Replacements in a nanobody designed against a secondary thiamine-phosphate synthase enzyme

The target was a secondary thiamine-phosphate synthase enzyme from Euryarchaeota.

Target sequence, possibly a single domain of the protein: MEIEIKTNKRVELIDMTDKAQKIVDIDSGVLIAFCTHTTAGVYINENESGLREDVLTVLDQLVPQQSYRHNRIDNNADSHLKAILVGNSAVIPVENGRLQLGTWQRLFFCEFDGPRQRTLCFKVIPC

Starting binder, a nanobody numbered sequentially along its chain: QVQLQESGGGLVQAGGSLRLSCAASGNLSSFYLTGWYRQAPGKERELVAGIDNDGYTYYADSVKGRFTISRDNAKNTVYLQMNSLKPEDTAVYYCAVVEDDPDSPGLKRYYWGQGTQVTVSS

All structures and binding outcomes below were predicted by computer, and none was measured.

The first mutant, Tyr58 to Gln in the binder's CDR2, was predicted to perform far worse against the target than the starting design. Tyr58 had rested against the target's Ile3, in a strand, and Ile23, in a helix. The mutant could not be placed reliably, which suggested that a polar amide was a poor substitute for an aromatic ring on these nonpolar side chains.

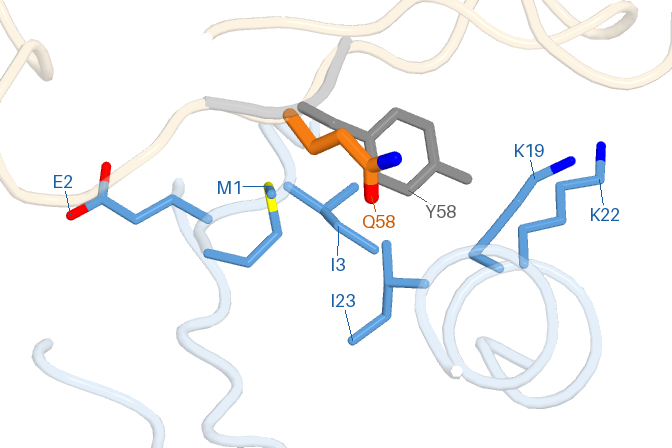
Tyr58 to Gln, overlaid on the earlier pose near target Ile3 and Ile23, with the old side chain gray, the new one orange and target residues blue. The close-ups each come from a single predicted structure, whose polar contacts are dashed; some don't hold up in repeat predictions, and the text doesn't count them.

Given Tyr58 to Thr in the binder, predicted binding dropped sharply relative to the starting design. Again no dependable complex emerged. Threonine has a hydroxyl, as tyrosine does, but was probably too short to cover the target's Ile3 and Ile23.

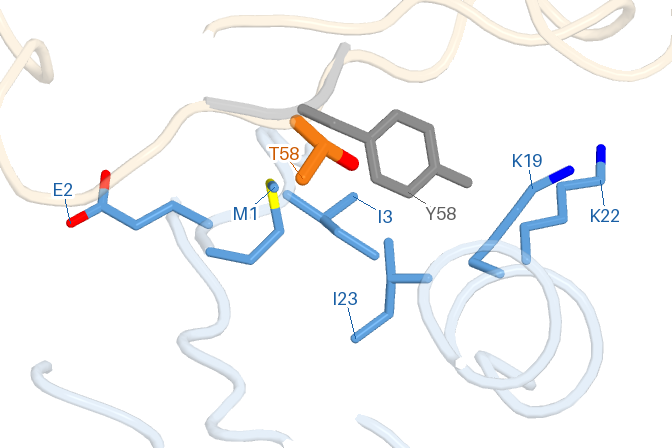
Tyr58 to Thr, overlaid on the earlier pose near target Ile3 and Ile23.

With both Asn53 to Glu and Tyr58 to Asp in CDR2, binding was expected to be much poorer than that of the starting design. The binder's Asn53 had formed a hydrogen bond with Lys22 in the target's helix, and the mutant's position was uncertain. The replacements were not separated, although a carboxylate in place of the ring beside the target's isoleucines was the likelier liability.

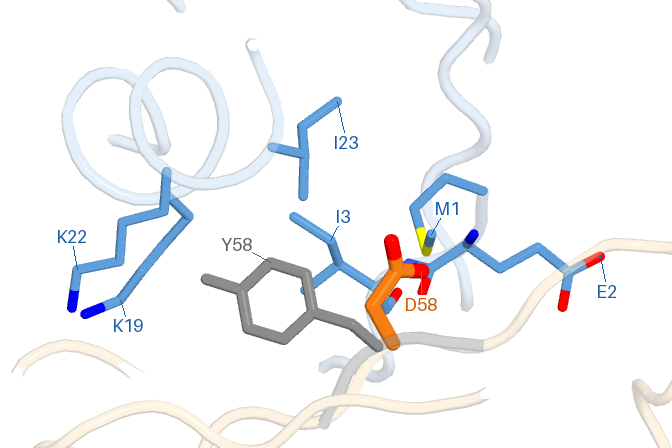
Tyr58 to Asp, overlaid on the earlier pose near target Ile3, Lys22 and Ile23.

Once Leu107 to Arg was in the binder's CDR3, predicted affinity was higher than that of the starting design. Leucine had made no lasting contact, whereas arginine formed a salt bridge with Asp27 in a target loop. Its length and positive charge apparently put an idle position to use, and this mutant became the running best.

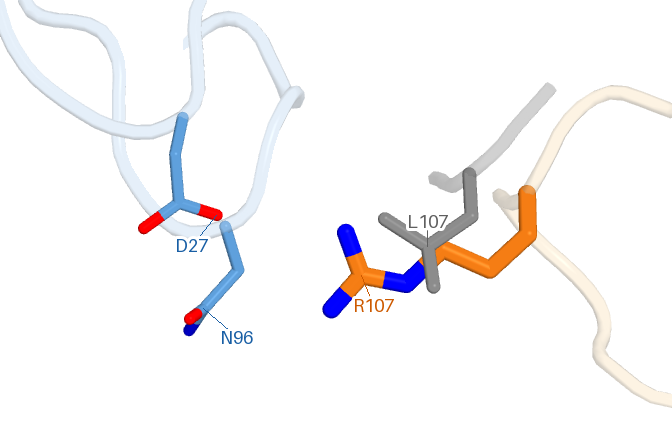
Leu107 to Arg, with target Asp27 and Asn96.

The mutant combining Val98 to Ile and Lys108 to Arg, both in CDR3, was predicted to perform far worse than the running best. The binder's Val98 had no persistent target contact, while its Lys108 had hydrogen bonded to the backbone of target Lys22 and Val24. No reliable arrangement was found. The broader arginine tip may have fitted that backbone poorly, or isoleucine may have disturbed the binder's loop.

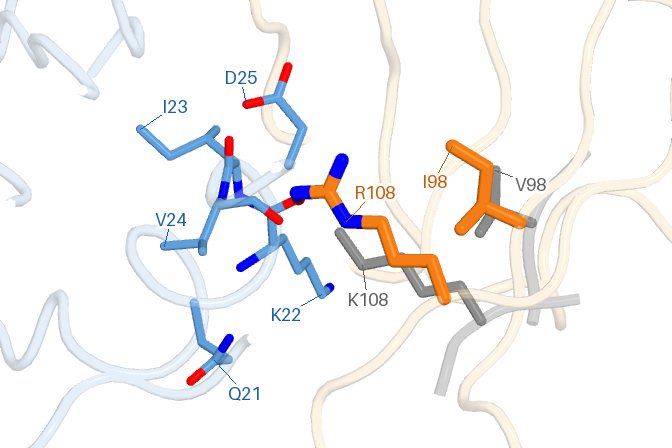
Lys108 to Arg and Val98 to Ile, with target Lys22, Ile23 and Val24.

Given Tyr32 to Ser in CDR1, predicted binding rose greatly over the running best. The tyrosine had leaned on the target's Lys22, whereas the serine formed a hydrogen bond to that residue through its own backbone. Removing the bulky ring may have allowed the loop to settle more favorably against the helix. Ser32 was carried forward alongside Arg107.

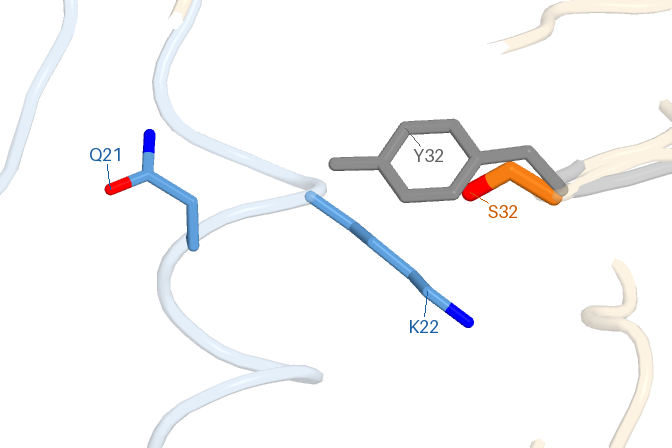
Tyr32 to Ser, with target Gln21 and Lys22.

With Asn53 to Trp in CDR2 and Arg107 to Met in CDR3, binding was expected to be far poorer than that of the running best. Asn53 had hydrogen bonded to target Lys22. Arg107 had paired with target Asp27 and also lay against target Asn96, bonding to its backbone. The mutant had no trustworthy binding mode. Both replacements put largely nonpolar groups at polar contacts, and either could have been responsible.

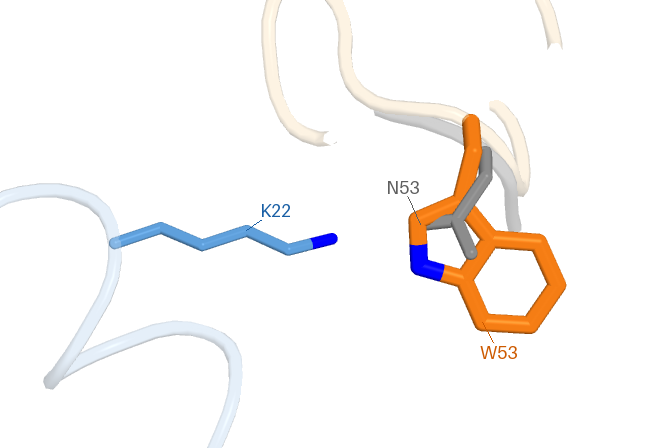
Asn53 to Trp, with target Lys22.

Once Tyr58 to Val in CDR2 and Gly106 to Asp in CDR3 were in the sequence, predicted affinity was much lower than that of the running best. Tyr58 had covered the target's Ile3 and Ile23, and Gly106 had only grazed its Asn96, Gly97 and Arg98. The complex could not be modelled with confidence. Valine offered less nonpolar surface than the ring, and aspartate added bulk and charge, so the cause was ambiguous.

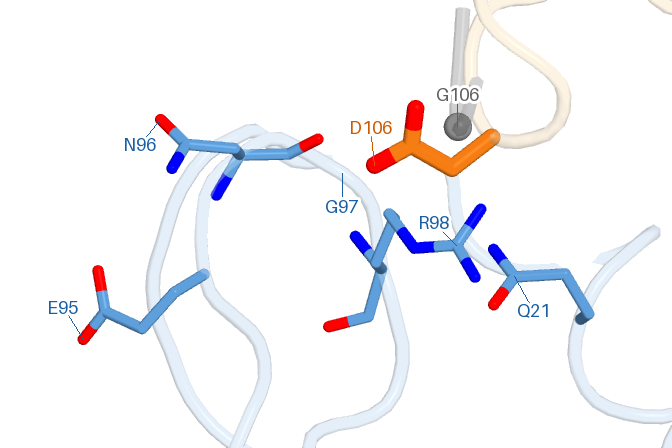
Gly106 to Asp, overlaid on the earlier pose near target Asn96, Gly97 and Arg98.

The mutant carrying only Gly106 to Asp was predicted to perform far worse than the running best. It also lacked a reliable placement, despite the potentially complementary charge of the target's Arg98 nearby. This replacement was thus damaging enough alone, which left the effect of valine at binder position 58 unresolved.

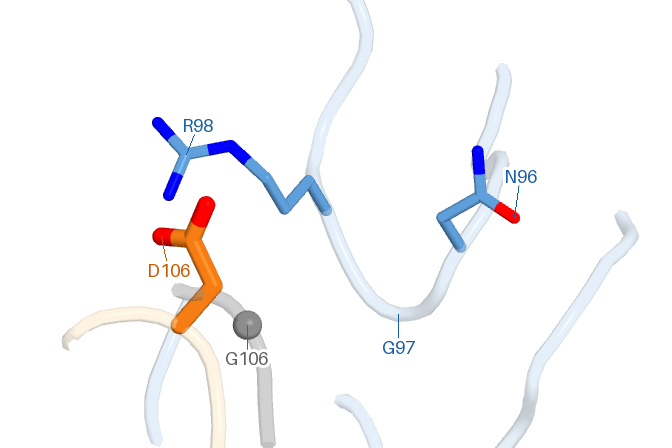
Gly106 to Asp as a single replacement, overlaid on the earlier pose near target Asn96, Gly97 and Arg98.

Given Thr57 to Ile in CDR2 and Lys108 to Gly in CDR3, predicted binding fell far below the running best. Thr57 had lain against Glu4 in a target strand, the two joined backbone to backbone. Lys108 had rested on target Lys22 and bonded to the backbone there and at Val24. No convincing complex remained. Glycine removed the lysine's reach and isoleucine put a nonpolar group beside an acid, but their effects could not be told apart.

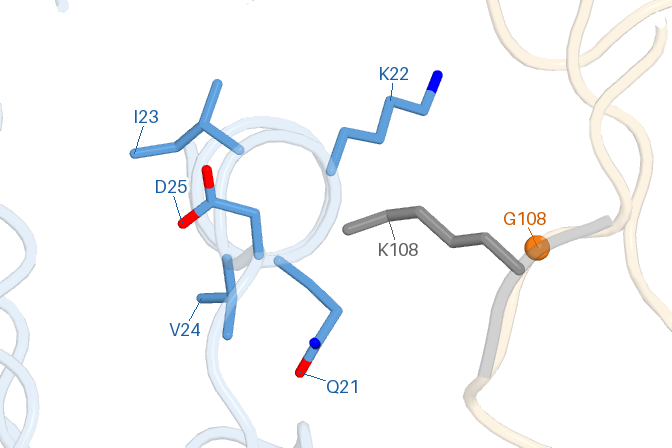
Lys108 to Gly, overlaid on the earlier pose near target Lys22, Ile23 and Val24.

With Gly106 to Ser in the binder, binding was expected to be much poorer than that of the running best. Even this small, uncharged side chain left the binder's position uncertain. Glycine's faint contacts with target Asn96, Gly97 and Arg98 did not explain so large a loss. The binder's loop may have needed a backbone shape that glycine adopts most easily.

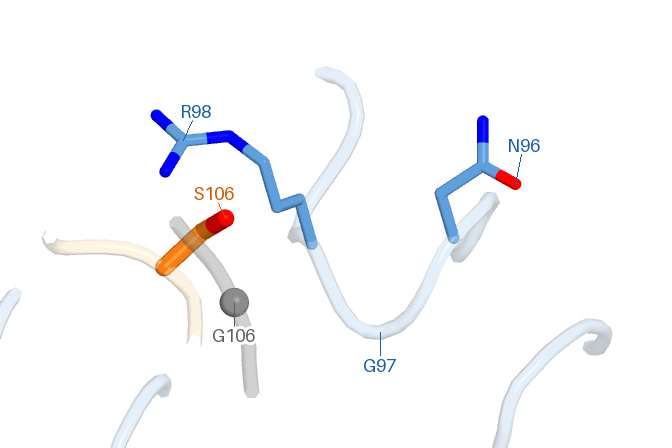
Gly106 to Ser, overlaid on the earlier pose near target Asn96, Gly97 and Arg98.

Once Tyr58 to Gln was introduced again, now in the binder carrying Ser32 and Arg107, predicted affinity was far lower than that of the running best. As before, no dependable complex formed. The gains in the other loops evidently did not offset removing the ring from the target's Ile3 and Ile23.

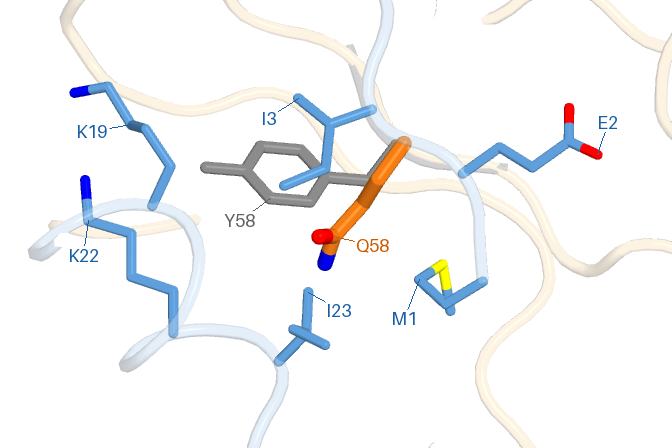
Tyr58 to Gln in the Ser32 and Arg107 background, overlaid on the earlier pose near target Ile3 and Ile23.

The binder's Gly106 to Arg mutant was predicted to perform far worse than the running best. It could not be positioned reliably where glycine had brushed the target's Asn96, Gly97 and Arg98. Acidic, neutral and basic replacements had now fared alike, pointing to limited room or loop geometry more than to charge.

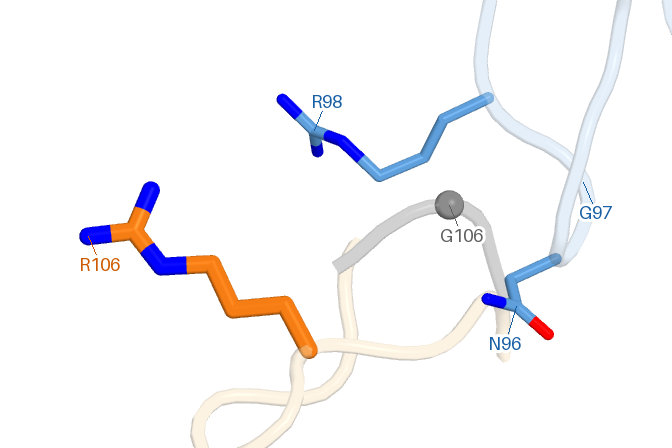
Gly106 to Arg, overlaid on the earlier pose near target Asn96, Gly97 and Arg98.

Given Arg107 to Gln in CDR3, predicted binding dropped relative to the running best. Arginine had made a salt bridge with target Asp27 and a hydrogen bond to the backbone of target Asn96, whereas glutamine only skimmed both residues. Polarity alone seemed insufficient without the length and positive charge.

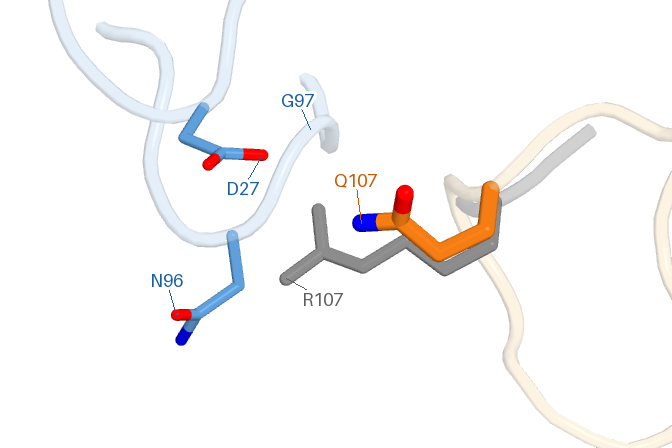
Arg107 to Gln, with target Asp27, Asn96 and Gly97.

With Asp52 to Ala in CDR2, binding was expected to be far poorer than that of the running best. Asp52 had sat against Lys19 and Lys22 of the target's helix, forming salt bridges with both. The mutant gave no credible complex, probably because a methyl group could not balance those neighboring positive charges.

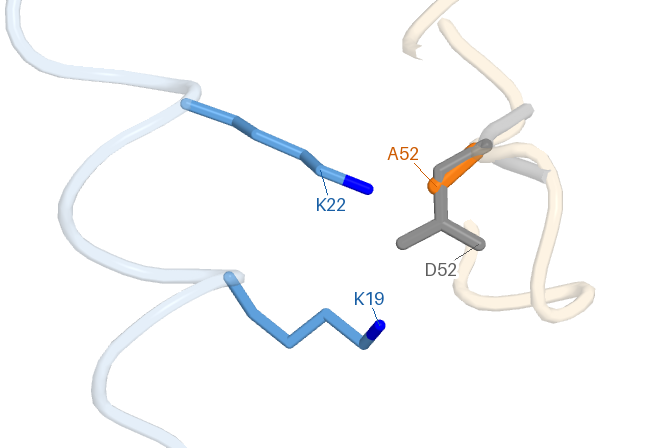
Asp52 to Ala, overlaid on the earlier pose near target Lys19 and Lys22.

Once Asn53 to Glu and Thr57 to Asn were both in CDR2, predicted affinity was higher than that of the running best. Glu53 formed a salt bridge with target Lys22 in place of the earlier hydrogen bond. Asn57 kept the backbone pairing and close contact with target Glu4 and added a further hydrogen bond to it. The binder's Asp52 gave up its salt bridge to target Lys22, while its Ser32 gained a hydrogen bond to that lysine and its Tyr58 came to rest against it. Neither replacement could be credited alone, and both entered the running best. The result also suggested that Asp58, more than Glu53, had harmed the earlier mutant containing both.

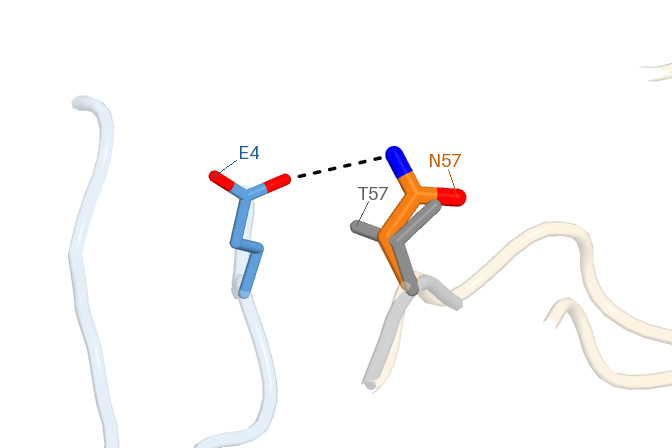
Thr57 to Asn, with target Glu4.

The Tyr56 to Arg mutant in CDR2 was predicted to perform far worse than the running best. Tyr56 had nestled against the target's Ile3, Ile5, Met16 and Lys19, and with arginine no reliable placement was found. A flexible, positively charged side chain was presumably ill suited to a mostly nonpolar patch bordered by a lysine.

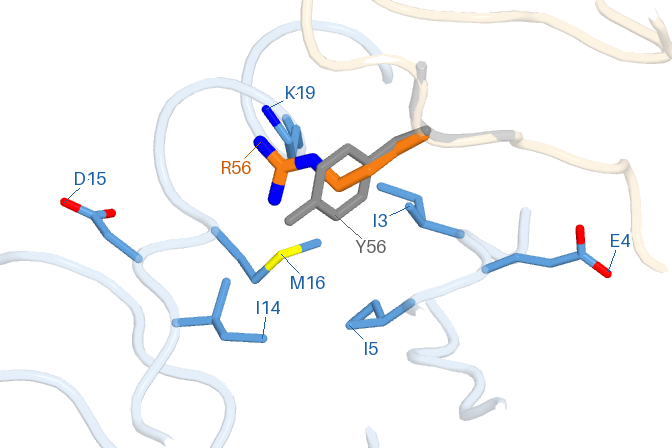
Tyr56 to Arg, overlaid on the earlier pose near target Ile3, Ile5, Met16 and Lys19.

Given Gly106 to Glu in CDR3, predicted binding dropped steeply from the running best. Glycine had lightly touched target Gly97 and Arg98, whereas glutamate made no lasting contact. The binder also lost the Ser32 hydrogen bond to target Lys22 and the close contact of its Lys108 with that residue. A side chain at position 106 thus appeared to disturb contacts beyond its own site.

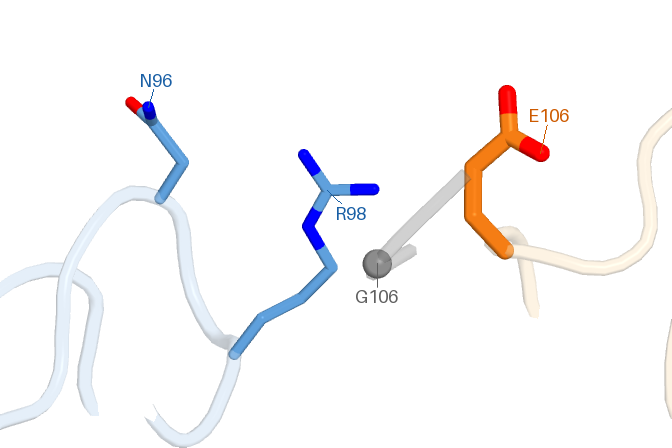
Gly106 to Glu, with target Asn96 and Arg98.

The best design overall carried Tyr32 to Ser, Asn53 to Glu, Thr57 to Asn and Leu107 to Arg. It was predicted to bind far better than the starting design, and its interface was modelled with confidence.

Final binder sequence: QVQLQESGGGLVQAGGSLRLSCAASGNLSSFSLTGWYRQAPGKERELVAGIDEDGYNYYADSVKGRFTISRDNAKNTVYLQMNSLKPEDTAVYYCAVVEDDPDSPGRKRYYWGQGTQVTVSS

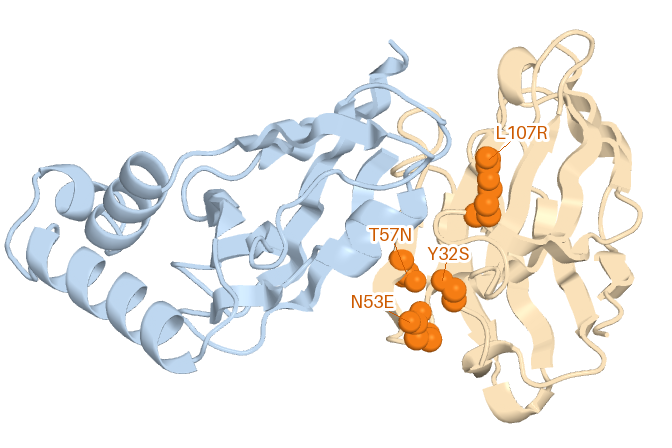
The whole final complex, with the target pale blue, the binder pale orange and the side chains that differ from the start as orange spheres.

The predictions favored an interface centered on CDR2. The binder's Tyr56 covered target Ile3, Ile5 and Met16, and its Tyr58 spanned target Ile3 and Ile23, so both positions appeared to need a large aromatic side chain. Acidic residues suited the target's helix, with binder Asp52 and Asp54 pairing with Lys19 and binder Glu53 with Lys22. The binder's Asn57 and Tyr59 paired through their backbones with target Glu4 and Glu2. In the framework, Leu47 met target Met1, Asp61 paired with target Lys123, and Lys64 paired with target Glu2, although these positions, like 54 and 59, were never varied.

Outside CDR2, the predictions favored a small serine at binder position 32, glycine at 106, and lysine at 108 reaching the target backbone at Lys22 and Val24, though that lysine was only replaced in double mutants. Arginine was preferred to leucine or glutamine at binder position 107, but its salt bridge with target Asp27 was not among the steady contacts of the final complex. The changes to avoid were small or charged substitutes and polar amides in place of the aromatic rings, removal of the acid at position 52, and any side chain at position 106.